Interviewer: The target is a PH domain-containing protein from [Clostridium] fimetarium.

Target sequence: MCIWLMFEEFTPISLKLSNNQIVAEHLKVEYAINIDDIKEIKIITQLPRTQKRMGTGMDKLEKGSFSVDGYGDCDLCLNPQNKTFIVVTTASNTYFLSDEDNAVTQKVYEEVEKSNIIYH

Starting binder: SREEEFFRLFREFIRILLEYKERLKEAGKNRHDELLDIVVNTFAEYVENGEDPEEIVRKLRSRLEALLNQ

Predicted starting complex, target first:
């Protein structure tokens, strides 16, 4: 019924660092990315065009499996109306992520990037 | 008003959902699908039956505590 759509629309997307992992989640979707497995992280301000494969696509929420122009099939957990997104690449996957708060997305990027520099 | 009560209660349900989601993770329990079902179905009971907000919140928390302790 319409009640679960209300929970989808009004439950905030969460992006955080916990236990040496980037954790992105929204309701049943959760991506836990070990920082040690990250080959590349970058921050972008323009989301490439996305096409849903197997997931949820709403005006303020894209989560699950999507095709992303220039990247192929990726895993998303983001608000496409946000101004700031991180792109996380591992050996086996590429993730496009954001928090509801652009500042939180920026902080996660900075903390992970700082960690990568230290391991240089 | 009825609309004000509805949205206040809905926001409280979201807060409780997020609280228990964290408690499940801390307990090492992978029962997030059951958690969501309980929250959504309990809110549906309020919508359909017009139950007292404080009673339906107590019912929700009781159901979620049972989930944690099972």
């Amino acid at each position: 019924m319409c009640i679960w759509l209300m929970f989808e629309e009004f439950t905030p997307i969460s992006l955080k660092l916990s236990n040496n992992q980037i954790v992105a989640e929204h309701l049943k979707v959760e991506y836990a990315i070990n920082i040690d497995d990250i080959k590349e992280i970058k921050i972008i301000t323009q989301l490439p065009r996305t096409q849903k494969r197997m997931g949820t696509g709403m005006d303020k929420l894209e989560k699950g499996s999507f095709s992303v122009d220039g990247y192929g099939d990726c895993d998303l957990c983001l608000n496409p109306q946000n101004k700031t997104f991180i792109v996380v690449t591992t050996a086996s996957n590429t993730y496009f992520l954001s928090d509801e708060d652009n500042a939180v997305t920026q902080k996660v990027y900075e903390e992970v990037e700082k960690s990568n520099i230290i391991y240089h | 008003s009825r609309e004000e009560e509805f949205f206040r209660l809905f926001r409280e349900f979201i807060r409780i959902l997020l609280e228990y989601k964290e408690r499940l993770k801390e307990a090492g329990k992978n029962r997030h699908d059951e958690l969501l079902d309980i929250v959504v179905n309990t809110f549906a009971e309020y919508v359909e039956n017009g139950e007292d907000p404080e009673e339906i919140v107590r019912k929700l928390r009781s159901r979620l505590e049972a989930l944690l302790n099972q």

Designer: Every structure and binding outcome here is computed by a prediction model, not measured.

Interviewer: In the binder's first helix, F10 contacts target M6, F7 and F10, L17 grazes target F7, T11 and L27, and E22 pairs with target K16. In its second, L36 meets target L27 and K28. Does F10Y/L17V/E22L/L36K strengthen the predicted hold?

Designer: No, it is far weaker, with no reliable placement. Plausibly the new hydroxyl suits its greasy surroundings poorly, or the lysine repels target K28. The starting design stays.

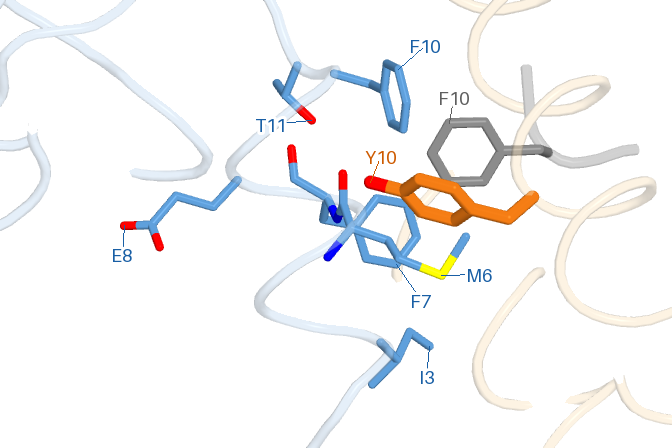
F10Y beside target M6, F7 and F10, with the old side chain gray, the new orange and target residues blue. The close-ups each come from a single predicted structure, whose polar contacts are dashed; a bond that most other predictions lack is treated as absent in the text.

Interviewer: Binder D33 rests against target K28, and binder F43 against target I3 and F7. Characterise the predicted outcome of D33S/F43I.

Designer: Severely impaired binding, with no dependable arrangement. Losing a negative charge near lysine or a broad aromatic face could each be responsible.

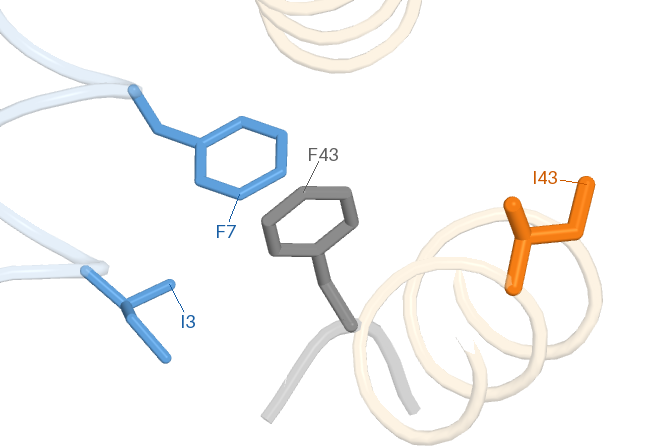
F43I with target I3 and F7, overlaid on the earlier pose.

Interviewer: Imagine F10G/F43W, altering two binder rings that both touch target F7. How would predicted affinity compare?

Designer: Far lower, and the docking is uncertain. Glycine removes the side chain and tends to loosen helices, while tryptophan may be too bulky.

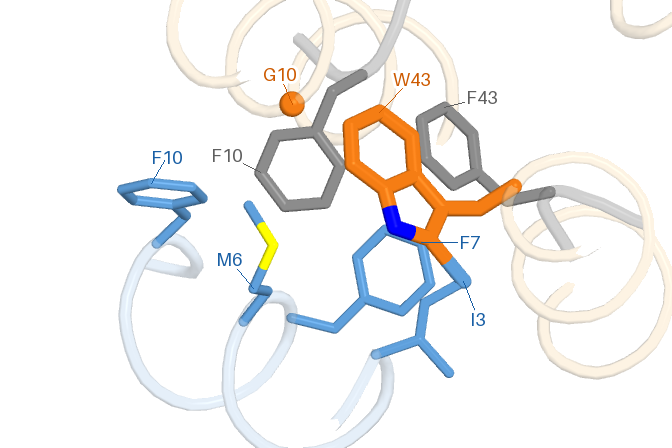
F43W and F10G near target I3, M6, F7 and F10.

Interviewer: Binder L17 only brushes the target, and binder V39 touches target F7. Would L17Y/V39I help or hurt?

Designer: It is predicted to help, and becomes the current lead. Binder Y17 sits against target L27, and I39 stays on target F7. Binder F7 and H32 gain contacts with target M6 and L27 respectively, though binder K21 loses a backbone hydrogen bond, K25 a salt bridge and F43 its contact with target F7. The larger side chains probably fill space better.

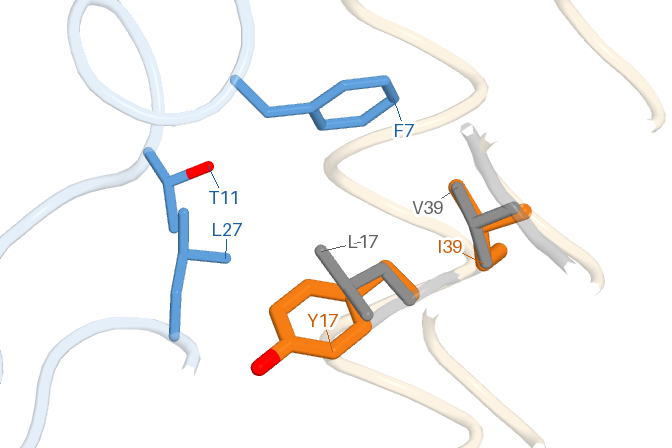
L17Y and V39I with target F7, T11 and L27.

Interviewer: Binder E12 has no lasting target contact, while binder L36 lies against target W4, L27 and K28. Real talk, is E12K/L36V bad news?

Designer: No, predicted binding rises, and this becomes the current lead. Binder K12 still has no partner, and V36 keeps leucine's. Binder H32 now hydrogen-bonds to the target L27 backbone, and binder D37 forms a salt bridge with target K28. Perhaps the smaller valine lets that loop settle closer, though neither change is isolated.

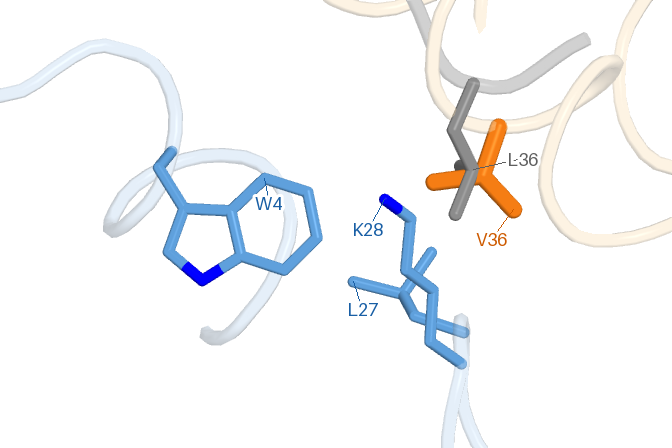
L36V among target W4, L27 and K28.

Interviewer: Binder F6, D33, I39 and V47 touch target M6, K28, F7 and I3, respectively. Does F6E/D33N/I39L/V47L strengthen the hold?

Designer: No, modelled binding weakens. Binder E6 loses touch with the target, while the other replacements keep their partners. Giving up the ring on methionine may be the cost, as may neutralising the aspartate.

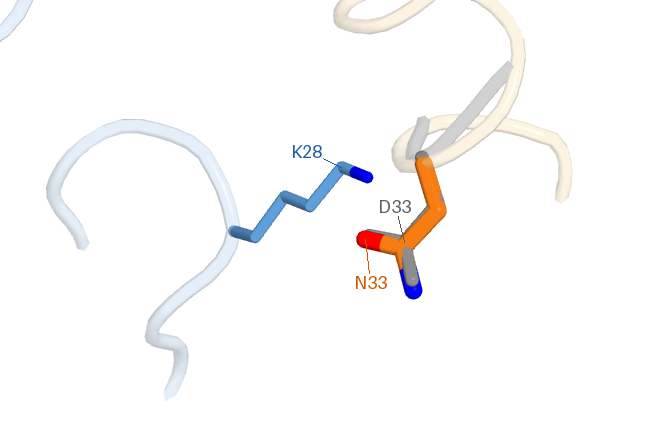
D33N next to target K28.

Interviewer: Binder F10 covers target M6, F7 and F10. Binder K25 pairs with target E25 but sits near the positive target K16. Characterise F10L/K25R.

Designer: Predicted binding is essentially unchanged, so the current lead stays. Both replacements keep the same neighbours. Position 10 apparently needs hydrophobic bulk more than an aromatic ring.

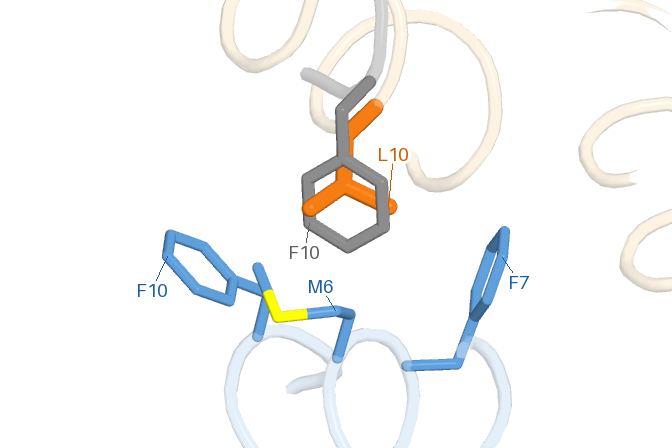
F10L against target M6, F7 and F10.

Interviewer: Imagine I14L/K25E/D33E/V36E. Binder I14 touches target F7 and T11, K25 pairs with target E25, and D33 and V36 both meet target K28. How would affinity compare?

Designer: It is expected to be much lower, with no convincing complex. One glutamate would face target E25 and another would crowd the hydrophobic target W4 and L27, both probably unfavourable.

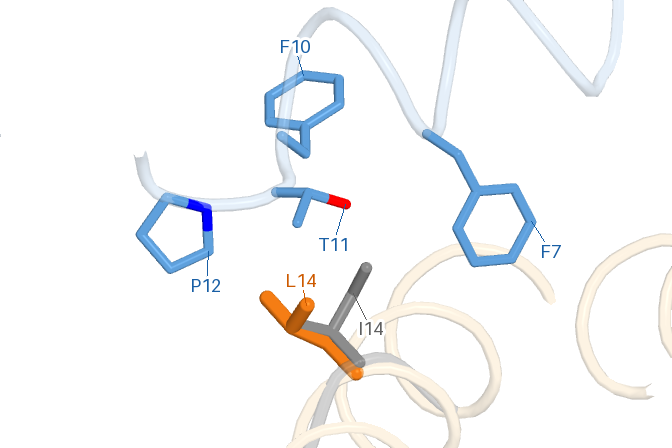
I14L with target F7, F10, T11 and P12, overlaid on the earlier pose.

Interviewer: Binder F13, I39 and V40 surround target F7, with V40 also on target W4, and binder K25 pairs with target E25. Would F13L/K25F/I39S/V40T help or hurt?

Designer: Hurt badly, in the prediction, leaving the binder's position unresolved. Smaller or more polar side chains likely spoil the pocket around target F7, and phenylalanine cannot form a salt bridge.

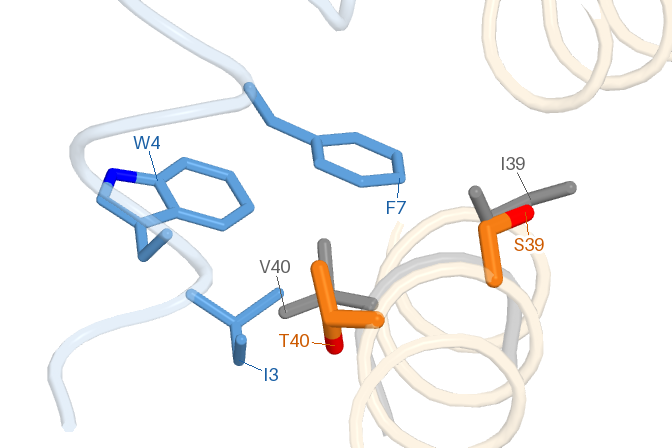
V40T and I39S near target I3, W4 and F7.

Interviewer: Binder F6, F13, D33 and V47 meet target M6, F7, K28 and I3, in that order. Is F6Y/F13P/D33N/V47A bad news?

Designer: Yes, predicted binding suffers greatly. Binder Y6 also reaches target M1 and F10, P13 and N33 keep their partners, and A47 scarcely reaches target I3. Contacts alone don't explain so large a drop, but proline may distort the first helix.

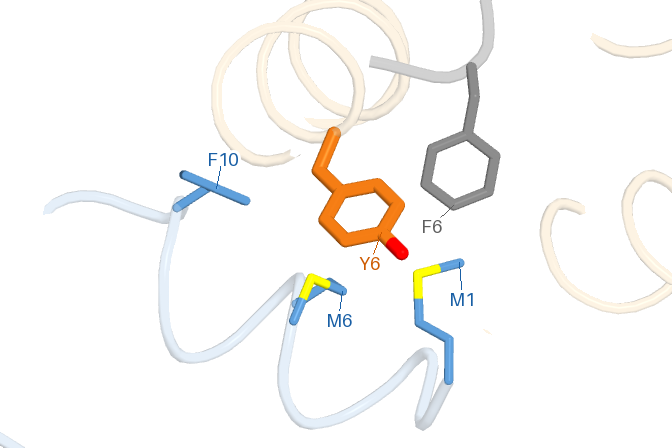
F6Y with target M1, M6 and F10, the old binder overlaid on the new pose.

Interviewer: Binder Y17 lies against target T11 and L27, and binder E22 pairs with target K16. Does Y17R/E22L strengthen the hold?

Designer: No, computed binding gets weaker. Binder R17 forms a salt bridge with target E25, but binder K25 loses its own, and L22 finds no steady partner. Binder K21 gains a bridge to target E30. The new pairings seem not to repay the lost ring packing and charge pairs.

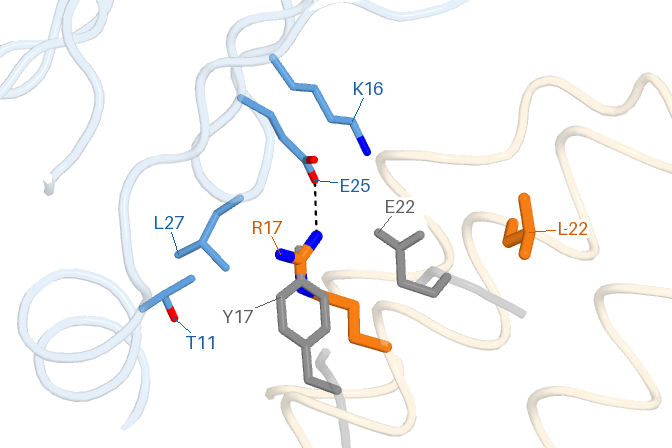
Y17R and E22L with target T11, K16, E25 and L27.

Interviewer: Binder F10 sits on target M6, F7 and F10, K25 pairs with target E25, and D33 and D37 engage target K28. Characterise F10N/K25R/D33I/D37E.

Designer: Heavily impaired predicted binding, with no trustworthy fit. K25R was tolerated alongside F10L, so suspicion falls on the polar asparagine in a hydrophobic patch, or the changes around target K28.

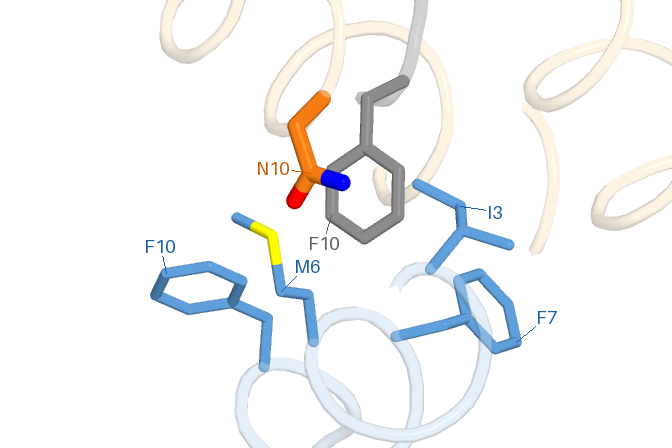
F10N beside target I3, M6, F7 and F10.

Interviewer: Imagine Y17W/D37Y/I39V/V47L. Binder Y17 touches target T11 and L27, D37 pairs with target K28, and I39 and V47 meet target F7 and I3 respectively. How would affinity compare?

Designer: Far lower by prediction, without a settled binding mode. Valine at 39 was accommodated originally, so the bulky new rings or the lost salt bridge are likelier causes.

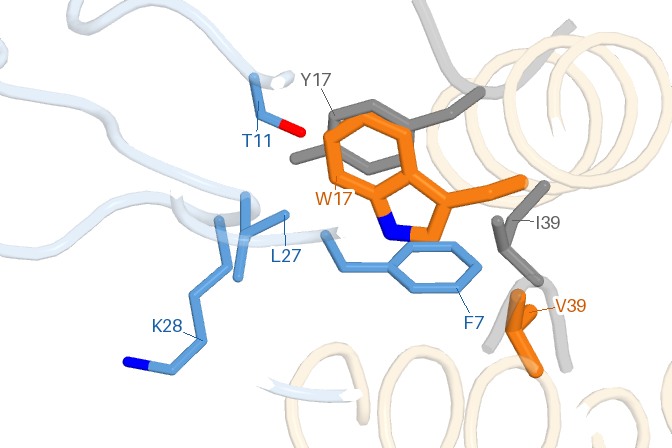
Y17W and I39V with target F7, T11, L27 and K28.

Interviewer: Binder F7 skims target M6, and binder F10 contacts target M6, F7 and F10. Binder H32 touches target L27 and bonds to its backbone, while E55, in the third helix, has no steady partner. Would F7M/F10L/H32N/E55A help or hurt?

Designer: It helps in the model and becomes the current lead. Binder M7 reaches target F10, and L10 preserves its predecessor's contacts. Binder N32 keeps the backbone bond and meets target E30, while A55 stays clear. F10L was neutral with K25R, so the flexible methionine or compact asparagine may supply the gain.

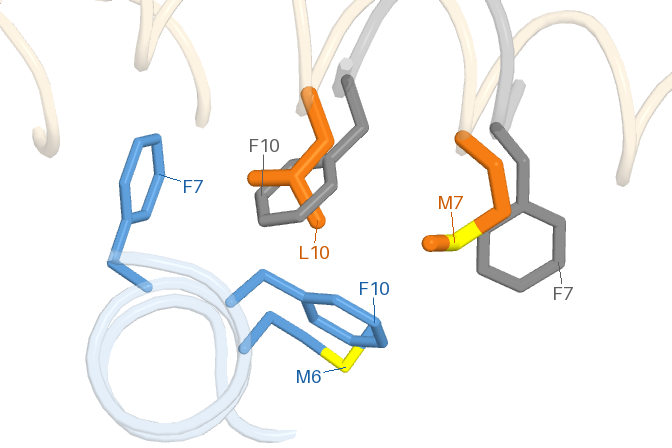
F10L and F7M against target M6, F7 and F10.

Interviewer: Binder L10 covers that same patch, and Y17 now also bonds to the target L27 backbone. Binder E22 and D33 face target K16 and K28 respectively. Is L10Q/Y17F/E22K/D33E bad news?

Designer: Yes, expected binding falls sharply, and no clear complex emerges. Glutamine adds polarity to the patch, phenylalanine lacks the hydroxyl, and lysine would face another lysine. Any could contribute.

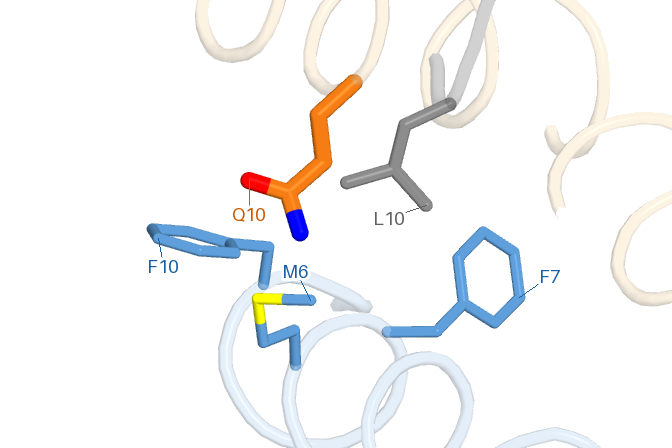
L10Q near target M6, F7 and F10.

Interviewer: Binder F6, M7 and L10 together cover target M1, M6, F7 and F10, and binder N32 bonds to the target L27 backbone. Does F6L/M7L/L10E/N32V strengthen the hold?

Designer: No, it is predicted to be far weaker, with placement in doubt. Burying glutamate's charge is probably costly, and valine's side chain cannot hydrogen-bond.

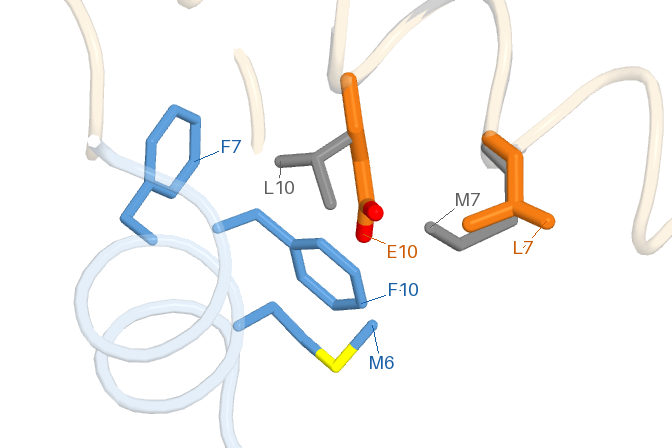
L10E and M7L with target M6, F7 and F10, overlaid on the earlier pose.

Interviewer: Binder L10 rests on target M6, F7 and F10, and binder D37 pairs with target K28. Characterise L10P/D37Q.

Designer: Greatly impaired computed binding, with no credible docking. Proline likely disrupts the helix at the interface, and glutamine gives up the charge.

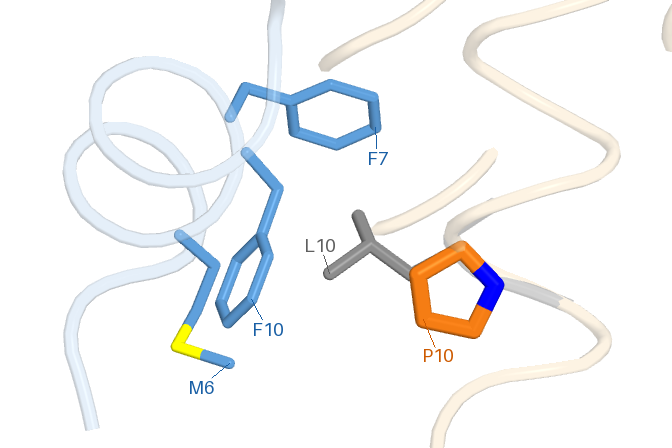
L10P with target M6, F7 and F10, overlaid on the earlier pose.

Interviewer: Imagine L10A/F13H/E22H/A44L. Binder L10 and F13 share target F7, E22 pairs with target K16, and A44 hardly reaches target I3. How would affinity compare?

Designer: Predicted affinity is lower. Binder A10 retains only target M6, H13 stays on target F7, and H22 loses the salt bridge. Binder L44 gains target I3 as V47 loses it. That exchange seems unable to offset the thinner packing and missing charge pair.

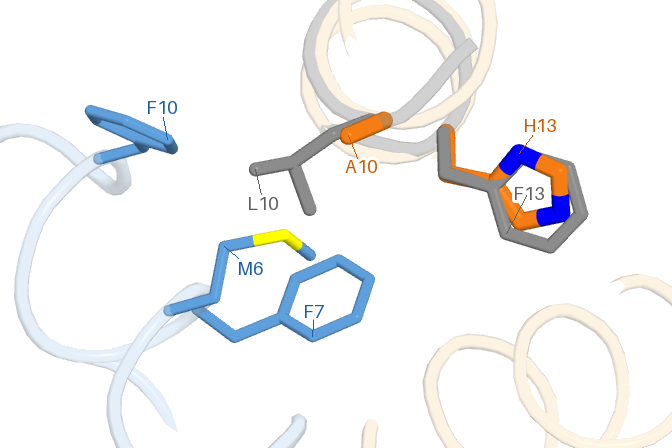
L10A and F13H beside target M6, F7 and F10.

Interviewer: Which design comes out best overall?

Designer: The current lead, carrying F7M/F10L/E12K/L17Y/H32N/L36V/V39I/E55A. It is predicted to bind far better than the start, with a confidently modelled interface.

Final binder: SREEEFMRLLRKFIRIYLEYKERLKEAGKNRNDELVDIIVNTFAEYVENGEDPEAIVRKLRSRLEALLNQ

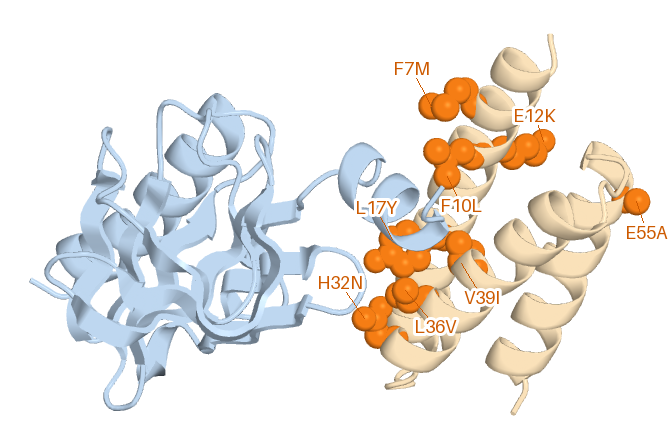
The final complex, with the target pale blue, the binder pale orange and changed side chains as orange spheres.

Interviewer: What does this target want from a binder?

Designer: The predictions favor hydrophobic cover for target I3, W4, M6, F7 and F10. Binder F6, M7, L10, F13 and I14 supply it from the first helix, and V36, I39, V40, F43 and V47 from the second. Position 10 accepts leucine or phenylalanine, while every variant with a polar, tiny or proline residue there fares worse.

Around that patch, they favor binder Y17 and N32 hydrogen-bonding to the target L27 backbone, acidic D33 and D37 beside target K28, acidic E22 opposite target K16, and lysine or arginine at 25 facing target E25. They argue against helix prolines, charges at 10 or 36, and polar residues at 39 and 40. Since the changes came in groups, each single-position preference remains an inference.